Biochemist: The target is a DUF2383 domain-containing protein from Clostridia: MNADVEFLNYVYQNSQMGIDTLEQLLEITEDEKLQTYLEKQIEGYRKFHNEARDILNRSGYDEKGLGTFEKIRTYLMVNLQTMADDSTSHIAKMLIQGSSMGITEAVKKLHQYENDVEKDIKKLMERLQEFEEENVEKLKEFL

The starting antibody Fv, numbered sequentially along each chain, is: VH: QVQLQESGPGLVKPSQTLSLTCSFSGFSLSTSWVDVGWIRQPSGKGLEWLAYIDYEGETAYNPSLKSRLTISKDTSKNQVSLKITSVTAADTAVYFCARVFDFEFLYWGQGTLVTVSS VL: DIQMTQSTSSLSASVGDRVTITCRASQRILSYLAWYQQKPGKAVKLLIYYASSLESGVPSRFSGSGSGTDYTLTISSLQQEDFATYFCQQAFEAPLTFGQGTKLEIK

Predicted starting complex, target first:
Amino acid sequence: MNADVEFLNYVYQNSQMGIDTLEQLLEITEDEKLQTYLEKQIEGYRKFHNEARDILNRSGYDEKGLGTFEKIRTYLMVNLQTMADDSTSHIAKMLIQGSSMGITEAVKKLHQYENDVEKDIKKLMERLQEFEEENVEKLKEFL
Amino acid sequence: QVQLQESGPGLVKPSQTLSLTCSFSGFSLSTSWVDVGWIRQPSGKGLEWLAYIDYEGETAYNPSLKSRLTISKDTSKNQVSLKITSVTAADTAVYFCARVFDFEFLYWGQGTLVTVSS
Amino acid sequence: DIQMTQSTSSLSASVGDRVTITCRASQRILSYLAWYQQKPGKAVKLLIYYASSLESGVPSRFSGSGSGTDYTLTISSLQQEDFATYFCQQAFEAPLTFGQGTKLEIK
Repeated sequence: MNADVEFLNYVYQNSQMGIDTLEQLLEITEDEKLQTYLEKQIEGYRKFHNEARDILNRSGYDEKGLGTFEKIRTYLMVNLQTMADDSTSHIAKMLIQGSSMGITEAVKKLHQYENDVEKDIKKLMERLQEFEEENVEKLKEFL
Repeated sequence: QVQLQESGPGLVKPSQTLSLTCSFSGFSLSTSWVDVGWIRQPSGKGLEWLAYIDYEGETAYNPSLKSRLTISKDTSKNQVSLKITSVTAADTAVYFCARVFDFEFLYWGQGTLVTVSS
Repeated sequence: DIQMTQSTSSLSASVGDRVTITCRASQRILSYLAWYQQKPGKAVKLLIYYASSLESGVPSRFSGSGSGTDYTLTISSLQQEDFATYFCQQAFEAPLTFGQGTKLEIK
């Protein structure tokens, strides 16, 4: 697999999952401070999503597998809509866990491929990692 | 940038096989990770998705037409083809090919009219 | 299969008007919704992807919104070149399906 495509697909899919998750949580939570923060973070993820999509399209690449991600999206919809504990603290905990997993995977890809990936694409991944790290720190305020 | 052009027979008799070709410029199917799909539009009506073929060669078809459809690609000619068997007047439409990205139709050809008539 | 419904088949409007076109999905589609513009003799053009993201090169007067099952395309100040037919399409799952279209006409 091309390292550029690995990074771009990760940024695209991670940001898409971020948007999908946060939009569902906006429908669940009634905490106005959390809603405001999630709306801001959705905008942040959308910028990464659009940037990765633009580079993939200009380079003649596609995201990995057209049908694979639709099943993941359906699974998320069901799990978020049936969540039993919708408290601000529980939502923040869940989001911190998800972002931490994303950070770990980003760092792992950077170590594995950093010498094989185009410089601007590497920087895009690094910016996403930093965004997720800041998100984890900010979400601690909601615990 | 990417440009797509459809070509087809114009006129086809009922019960025959309709063959369409989508030709590409601005990229190569042999070196690109590009998905391609086909959409049709009967006169004065809406758009109907027919099929796509992904960059790995995997295909998907509209279930309502699946038994009559075959999509394929020829990377040496930089072309994608669609065949529709056993055509009827209901298959009269403008046929479009388009680049697919994440189930979206990013760039479309101008379309080619196919009329099914005796 | 996911059915897409555009309840209005045609709209009349004047240059400078704010125009809103609606689209409803038969199930939730998680904002996987695209908008297209079709003019006679021209290739169909993608305007909006992922419900609200503006495709590169599309004028900023176009915007998309909505969630769940209900989605909207807005043209904030209609221009002469915007008279066309607009289609929504769900990008959530195959089979990929389109709304029937909304024709935007002058006056």

Structural biologist: Every structure and every change in binding we discuss is computed rather than measured.

Biochemist: What does VH Phe103Asn do?

Structural biologist: Predicted affinity is higher, so this variant becomes the current lead. In CDR-H3, the phenylalanine rests against target Leu66 and Glu70, whereas asparagine finds no lasting partner. A backbone hydrogen bond from VL Phe92 to target Arg73 also disappears, so the contacts don't explain the gain.

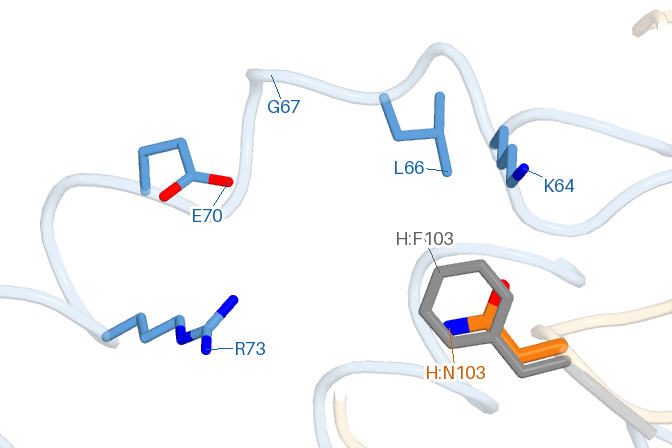
VH Phe103Asn is shown near target Leu66 and Glu70, with the old side chain gray, the new one orange and target residues blue. These views use one predicted model apiece and draw its polar contacts as dashes; the discussion ignores those that don't recur across predictions.

Biochemist: What about VH Arg99Leu with VH Asp102Arg?

Structural biologist: That gives a large predicted loss, and the lead stays. In its CDR-H3, Arg99 hydrogen-bonds to the backbone of target Asn57 and Tyr61, and Asp102 to target Tyr12 and Gln16. The variant cannot be placed reliably. Leucine has no side-chain donor and arginine reverses the aspartate's charge, so either mutation could be responsible.

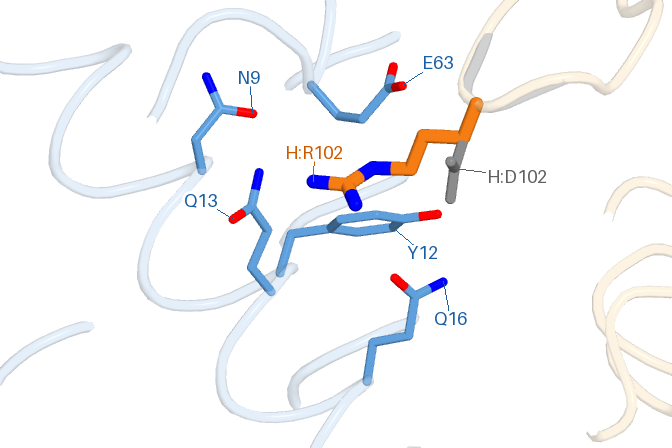
VH Asp102Arg is overlaid on the lead's pose beside target Tyr12, Gln16 and Glu63.

Biochemist: How does VL Ser52Glu fare?

Structural biologist: It lowers predicted affinity and is dropped. This CDR-L2 serine hydrogen-bonds to target Arg46. Glutamate makes a salt bridge there instead, but also approaches target Glu23. An acid may fit this spot less well than a small, neutral hydroxyl.

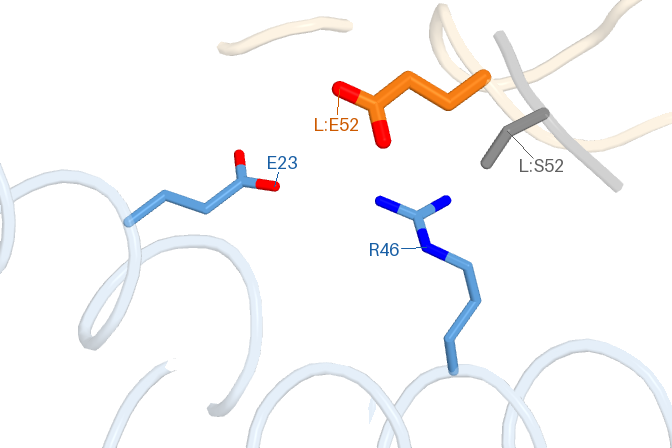
VL Ser52Glu is shown with target Glu23 and Arg46.

Biochemist: And VH Val34Leu together with VH Asp102His?

Structural biologist: Predicted affinity is far lower, so neither is kept. In the lead, Val34 of CDR-H1 sits against target Gly60. Histidine might disrupt the aspartate's bonds to target Tyr12 and Gln16, but the new pose is too uncertain to read, and the two effects can't be separated.

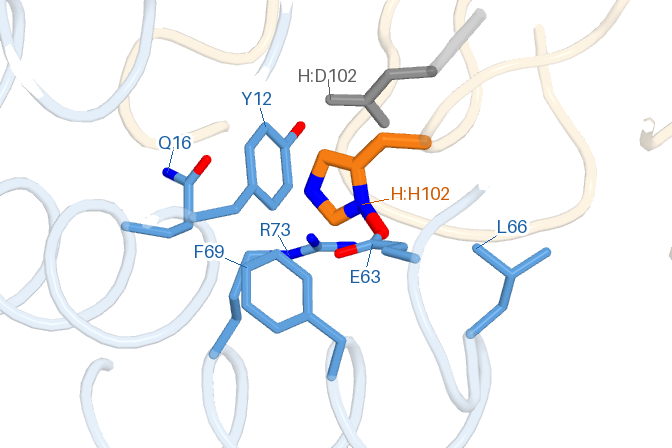
VH Asp102His appears with target Tyr12, Gln16 and Glu63.

Biochemist: What happens with VH Asp35Thr?

Structural biologist: A predicted gain makes this the current lead. The CDR-H1 aspartate forms a salt bridge with target Lys64 but lies near the like charge of target Asp62. Threonine gives up that bridge and hydrogen-bonds to Asp62, while VH Trp33 picks up contact with target Asn2. Replacing repulsion with hydrogen bonding probably outweighs the lost bridge.

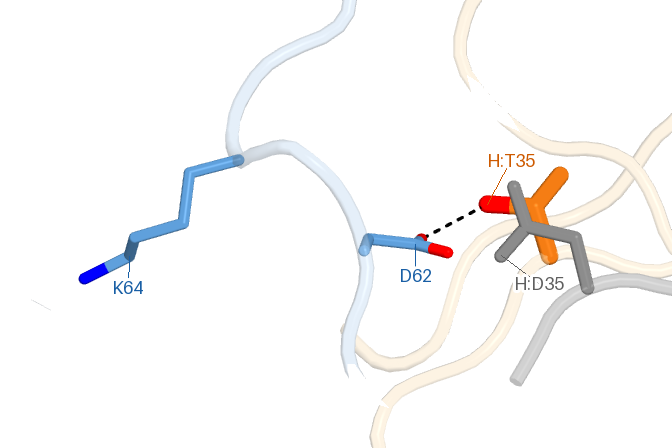
VH Asp35Thr is drawn beside target Asp62 and Lys64.

Biochemist: What about VH Trp33Asn, in the same loop?

Structural biologist: Predicted affinity is essentially unchanged, and tryptophan stays. Asparagine loses the ring's packing against target Asn2 and Val5, but keeps contact with Tyr61 and the backbone-to-backbone hydrogen bonds with Gly60 and Asp62. Those bonds need no particular side chain, which may explain the tolerance. Elsewhere, VH Arg99 gains a salt bridge to target Asp62, and VH Asp102 loses a backbone hydrogen bond to target Glu63.

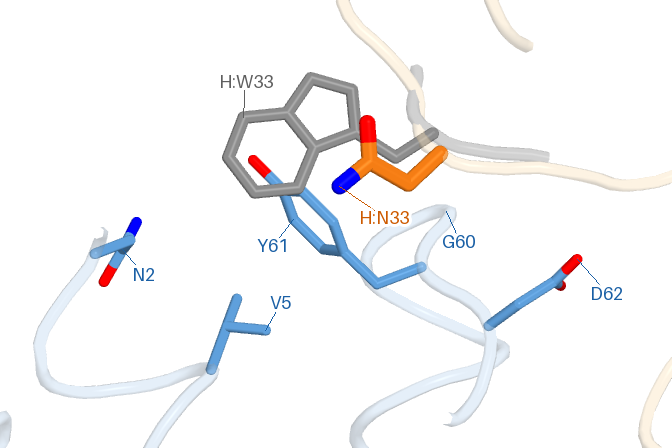
VH Trp33Asn is shown with target Asn2, Val5 and Gly60 through Asp62.

Biochemist: What does VL Tyr49Lys do?

Structural biologist: The predicted loss is large, so the lead stands. This framework tyrosine hydrogen-bonds to target Asn50 and lies against Arg53. Lysine reaches target Asp54 for a salt bridge, but loses the Asn50 bond and brings positive charge beside Arg53, whose bridge to VL Glu55 disappears. Those costs plausibly exceed the benefit of the new pair.

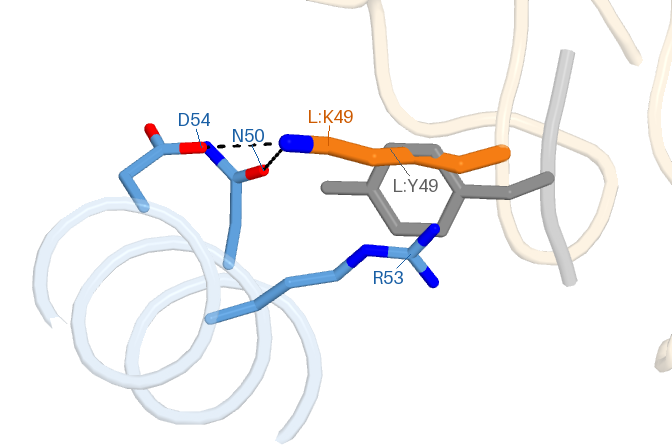
VL Tyr49Lys appears beside target Asn50, Arg53 and Asp54.

Biochemist: How about VH Ser32Thr with VH Asp102Glu?

Structural biologist: Together they lower predicted affinity, and both are discarded. Threonine packs against target Gly60, which serine only grazes. The longer glutamate forms a salt bridge with target Arg73 but loses the hydrogen bonds to Tyr12 and Gln16. VH Arg99 also loses its bond to the backbone of target Tyr61. Aspartate's shorter reach may suit this site, though neither mutation is tested alone.

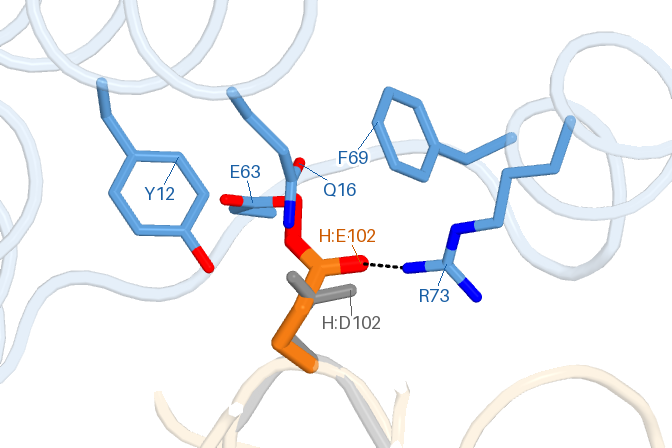
VH Asp102Glu is drawn with target Tyr12, Gln16, Glu63 and Arg73.

Biochemist: And VL Ser53Lys plus VL Glu93Trp?

Structural biologist: Predicted affinity falls steeply, leaving the lead in place. There, Ser53 in CDR-L2 hydrogen-bonds to target Arg46 and Asn50, while Glu93 in CDR-L3 has no consistent target contact. Lysine could crowd or repel Arg46, but the variant has no dependable pose, and the tryptophan may contribute too.

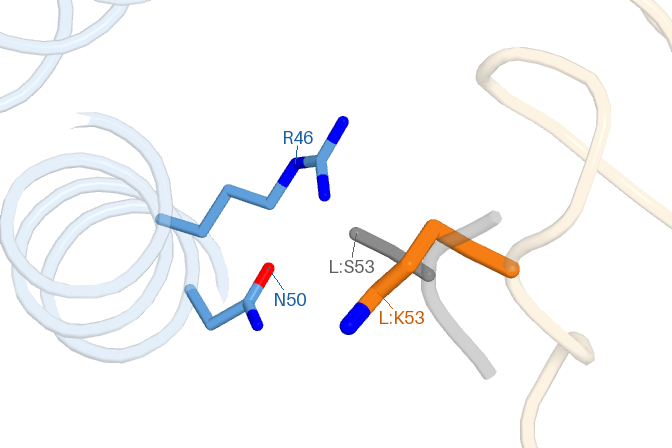
VL Ser53Lys is shown near target Arg46 and Asn50.

Biochemist: What comes of VH Val34Ile with VL Glu55Gln?

Structural biologist: Predicted affinity is higher, and both enter the current lead. Isoleucine, like valine, sits against target Gly60, now joined by VH Phe27. In CDR-L2, glutamine gives up the salt bridge to target Arg53 and only brushes Asn57. VL Tyr32 gains a hydrogen bond to target Gln16, while VH Phe101 loses contact with target Asn57. Snugger packing around the glycine may help, but the credit belongs to the pair.

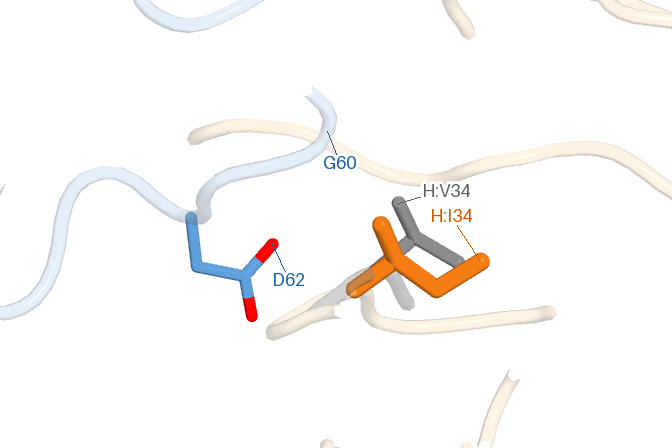
VH Val34Ile appears with target Gly60 and Asp62.

Biochemist: What about VH Trp33Arg and VL Ala51Leu?

Structural biologist: They bring a predicted gain, making this variant the current lead. Arginine keeps the backbone bonds with target Gly60 and Asp62 and the packing against Tyr61, but no longer touches Asn2 or Val5. Neither residue at VL 51, in CDR-L2, steadily engages the target. The contacts leave this gain unexplained.

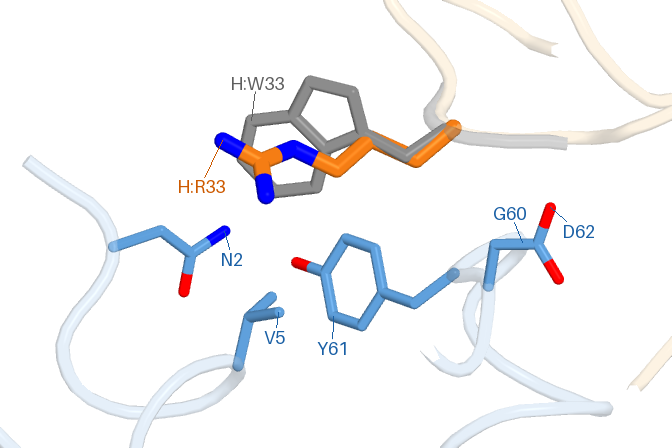
VH Trp33Arg is drawn with target Asn2, Val5 and Gly60 through Asp62.

Biochemist: How do VH Asp102Ser and VH Asn103Asp do together?

Structural biologist: Predicted affinity is lower, so the lead is retained. Serine keeps the hydrogen bond to target Tyr12 but loses Gln16 and Glu63. The new aspartate, replacing an unengaged asparagine, only skims target Arg73, and VL Glu93 ends up near the like charge of target Glu70. Moving the acid one position along apparently fails to replace its contacts.

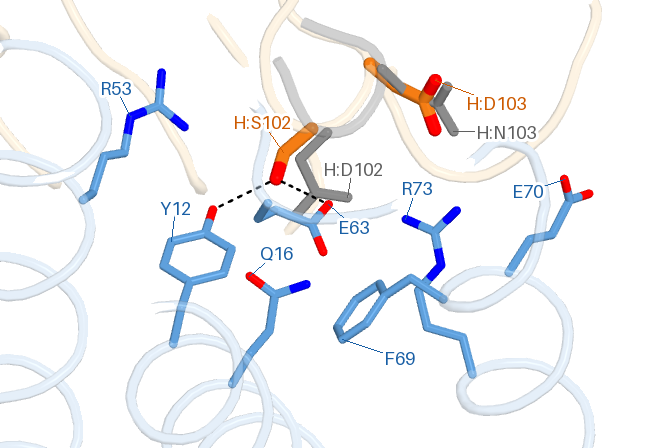
VH Asp102Ser and VH Asn103Asp are shown with target Tyr12, Gln16, Glu63, Glu70 and Arg73.

Biochemist: And VH Arg33Asn?

Structural biologist: There is no appreciable predicted change, so arginine remains. Both residues pair with the backbone of target Gly60 and Asp62 and lean on Tyr61, again suggesting that the main chain does much of the work.

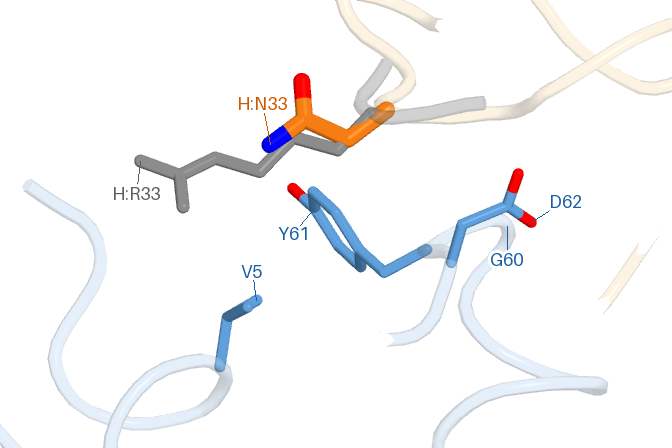
VH Arg33Asn appears beside target Gly60, Tyr61 and Asp62.

Biochemist: What happens with VH Leu106Val plus VL Ser53Asp?

Structural biologist: A large predicted loss rules the pair out. The CDR-H3 leucine rests on target Asn57, which the shorter valine scarcely reaches. Aspartate loses the serine's hydrogen bonds to target Arg46 and Asn50, despite a charge that complements arginine. Either change could matter.

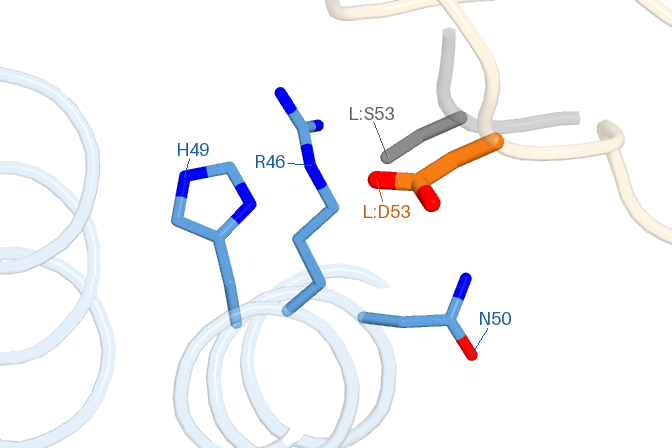
VL Ser53Asp is drawn near target Arg46, His49 and Asn50.

Biochemist: What does VL Ser52Asp do?

Structural biologist: Predicted affinity is much lower, and serine is kept. Its hydrogen bond to target Arg46 becomes a salt bridge, and VH Glu56 gains another with target Lys64, but VL Tyr50 loses its packing against Arg46. As with glutamate, an acid may disturb the local fit, although the contacts don't fully explain so large a drop.

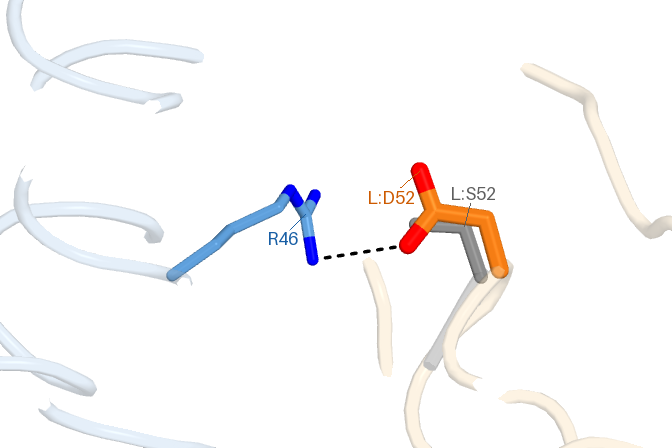
VL Ser52Asp is shown with target Arg46.

Biochemist: Which design comes out best overall?

Structural biologist: The one carrying VH Trp33Arg, Val34Ile, Asp35Thr and Phe103Asn, with VL Ala51Leu and Glu55Gln. Its predicted affinity is far higher than the starting design's, and its interface is modelled with confidence. Its sequence is: VH: QVQLQESGPGLVKPSQTLSLTCSFSGFSLSTSRITVGWIRQPSGKGLEWLAYIDYEGETAYNPSLKSRLTISKDTSKNQVSLKITSVTAADTAVYFCARVFDNEFLYWGQGTLVTVSS VL: DIQMTQSTSSLSASVGDRVTITCRASQRILSYLAWYQQKPGKAVKLLIYYLSSLQSGVPSRFSGSGSGTDYTLTISSLQQEDFATYFCQQAFEAPLTFGQGTKLEIK

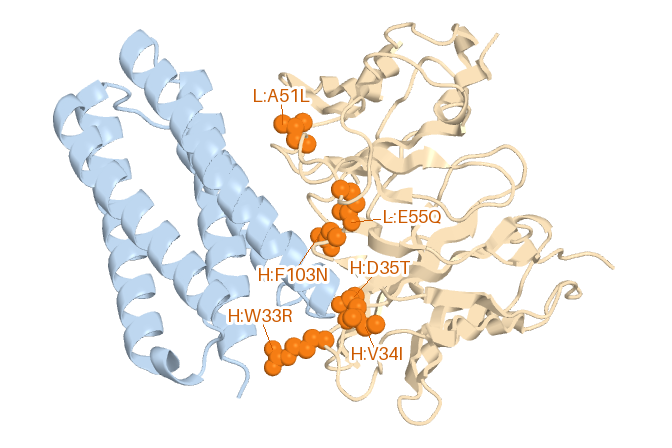
The whole final complex shows the target in pale blue and the binder in pale orange, with side chains that differ from the start as orange spheres.

Biochemist: So what does this target want from a binder?

Structural biologist: Along the target's Gly60 to Asp62 loop, the predictions favor backbone pairing from VH 33, where several side chains serve, and a neutral hydrogen-bonding threonine at VH 35. Hydrophobic isoleucine fits at VH 34, though its gain comes only in a pair. In CDR-H3, they favor keeping arginine at 99 to bond with the target backbone and a short acid at 102 for target Tyr12 and Gln16. Every variant replacing that aspartate loses predicted affinity, but each has a second mutation. VH Phe101 and Leu106 supply packing, VH Glu104 pairs with target Arg53, and VH 103 does better as asparagine than phenylalanine.

In VL, the favored design has tyrosines at 32, 49 and 50 for packing and hydrogen bonds against the target helices, and small, neutral serines at 52 and 53 facing target Arg46. The predictions argue against lysine at VL 49, acids at VL 52 and, less certainly, either charge at VL 53. On this surface, they do not favor trading an existing hydrogen bond for a new salt bridge.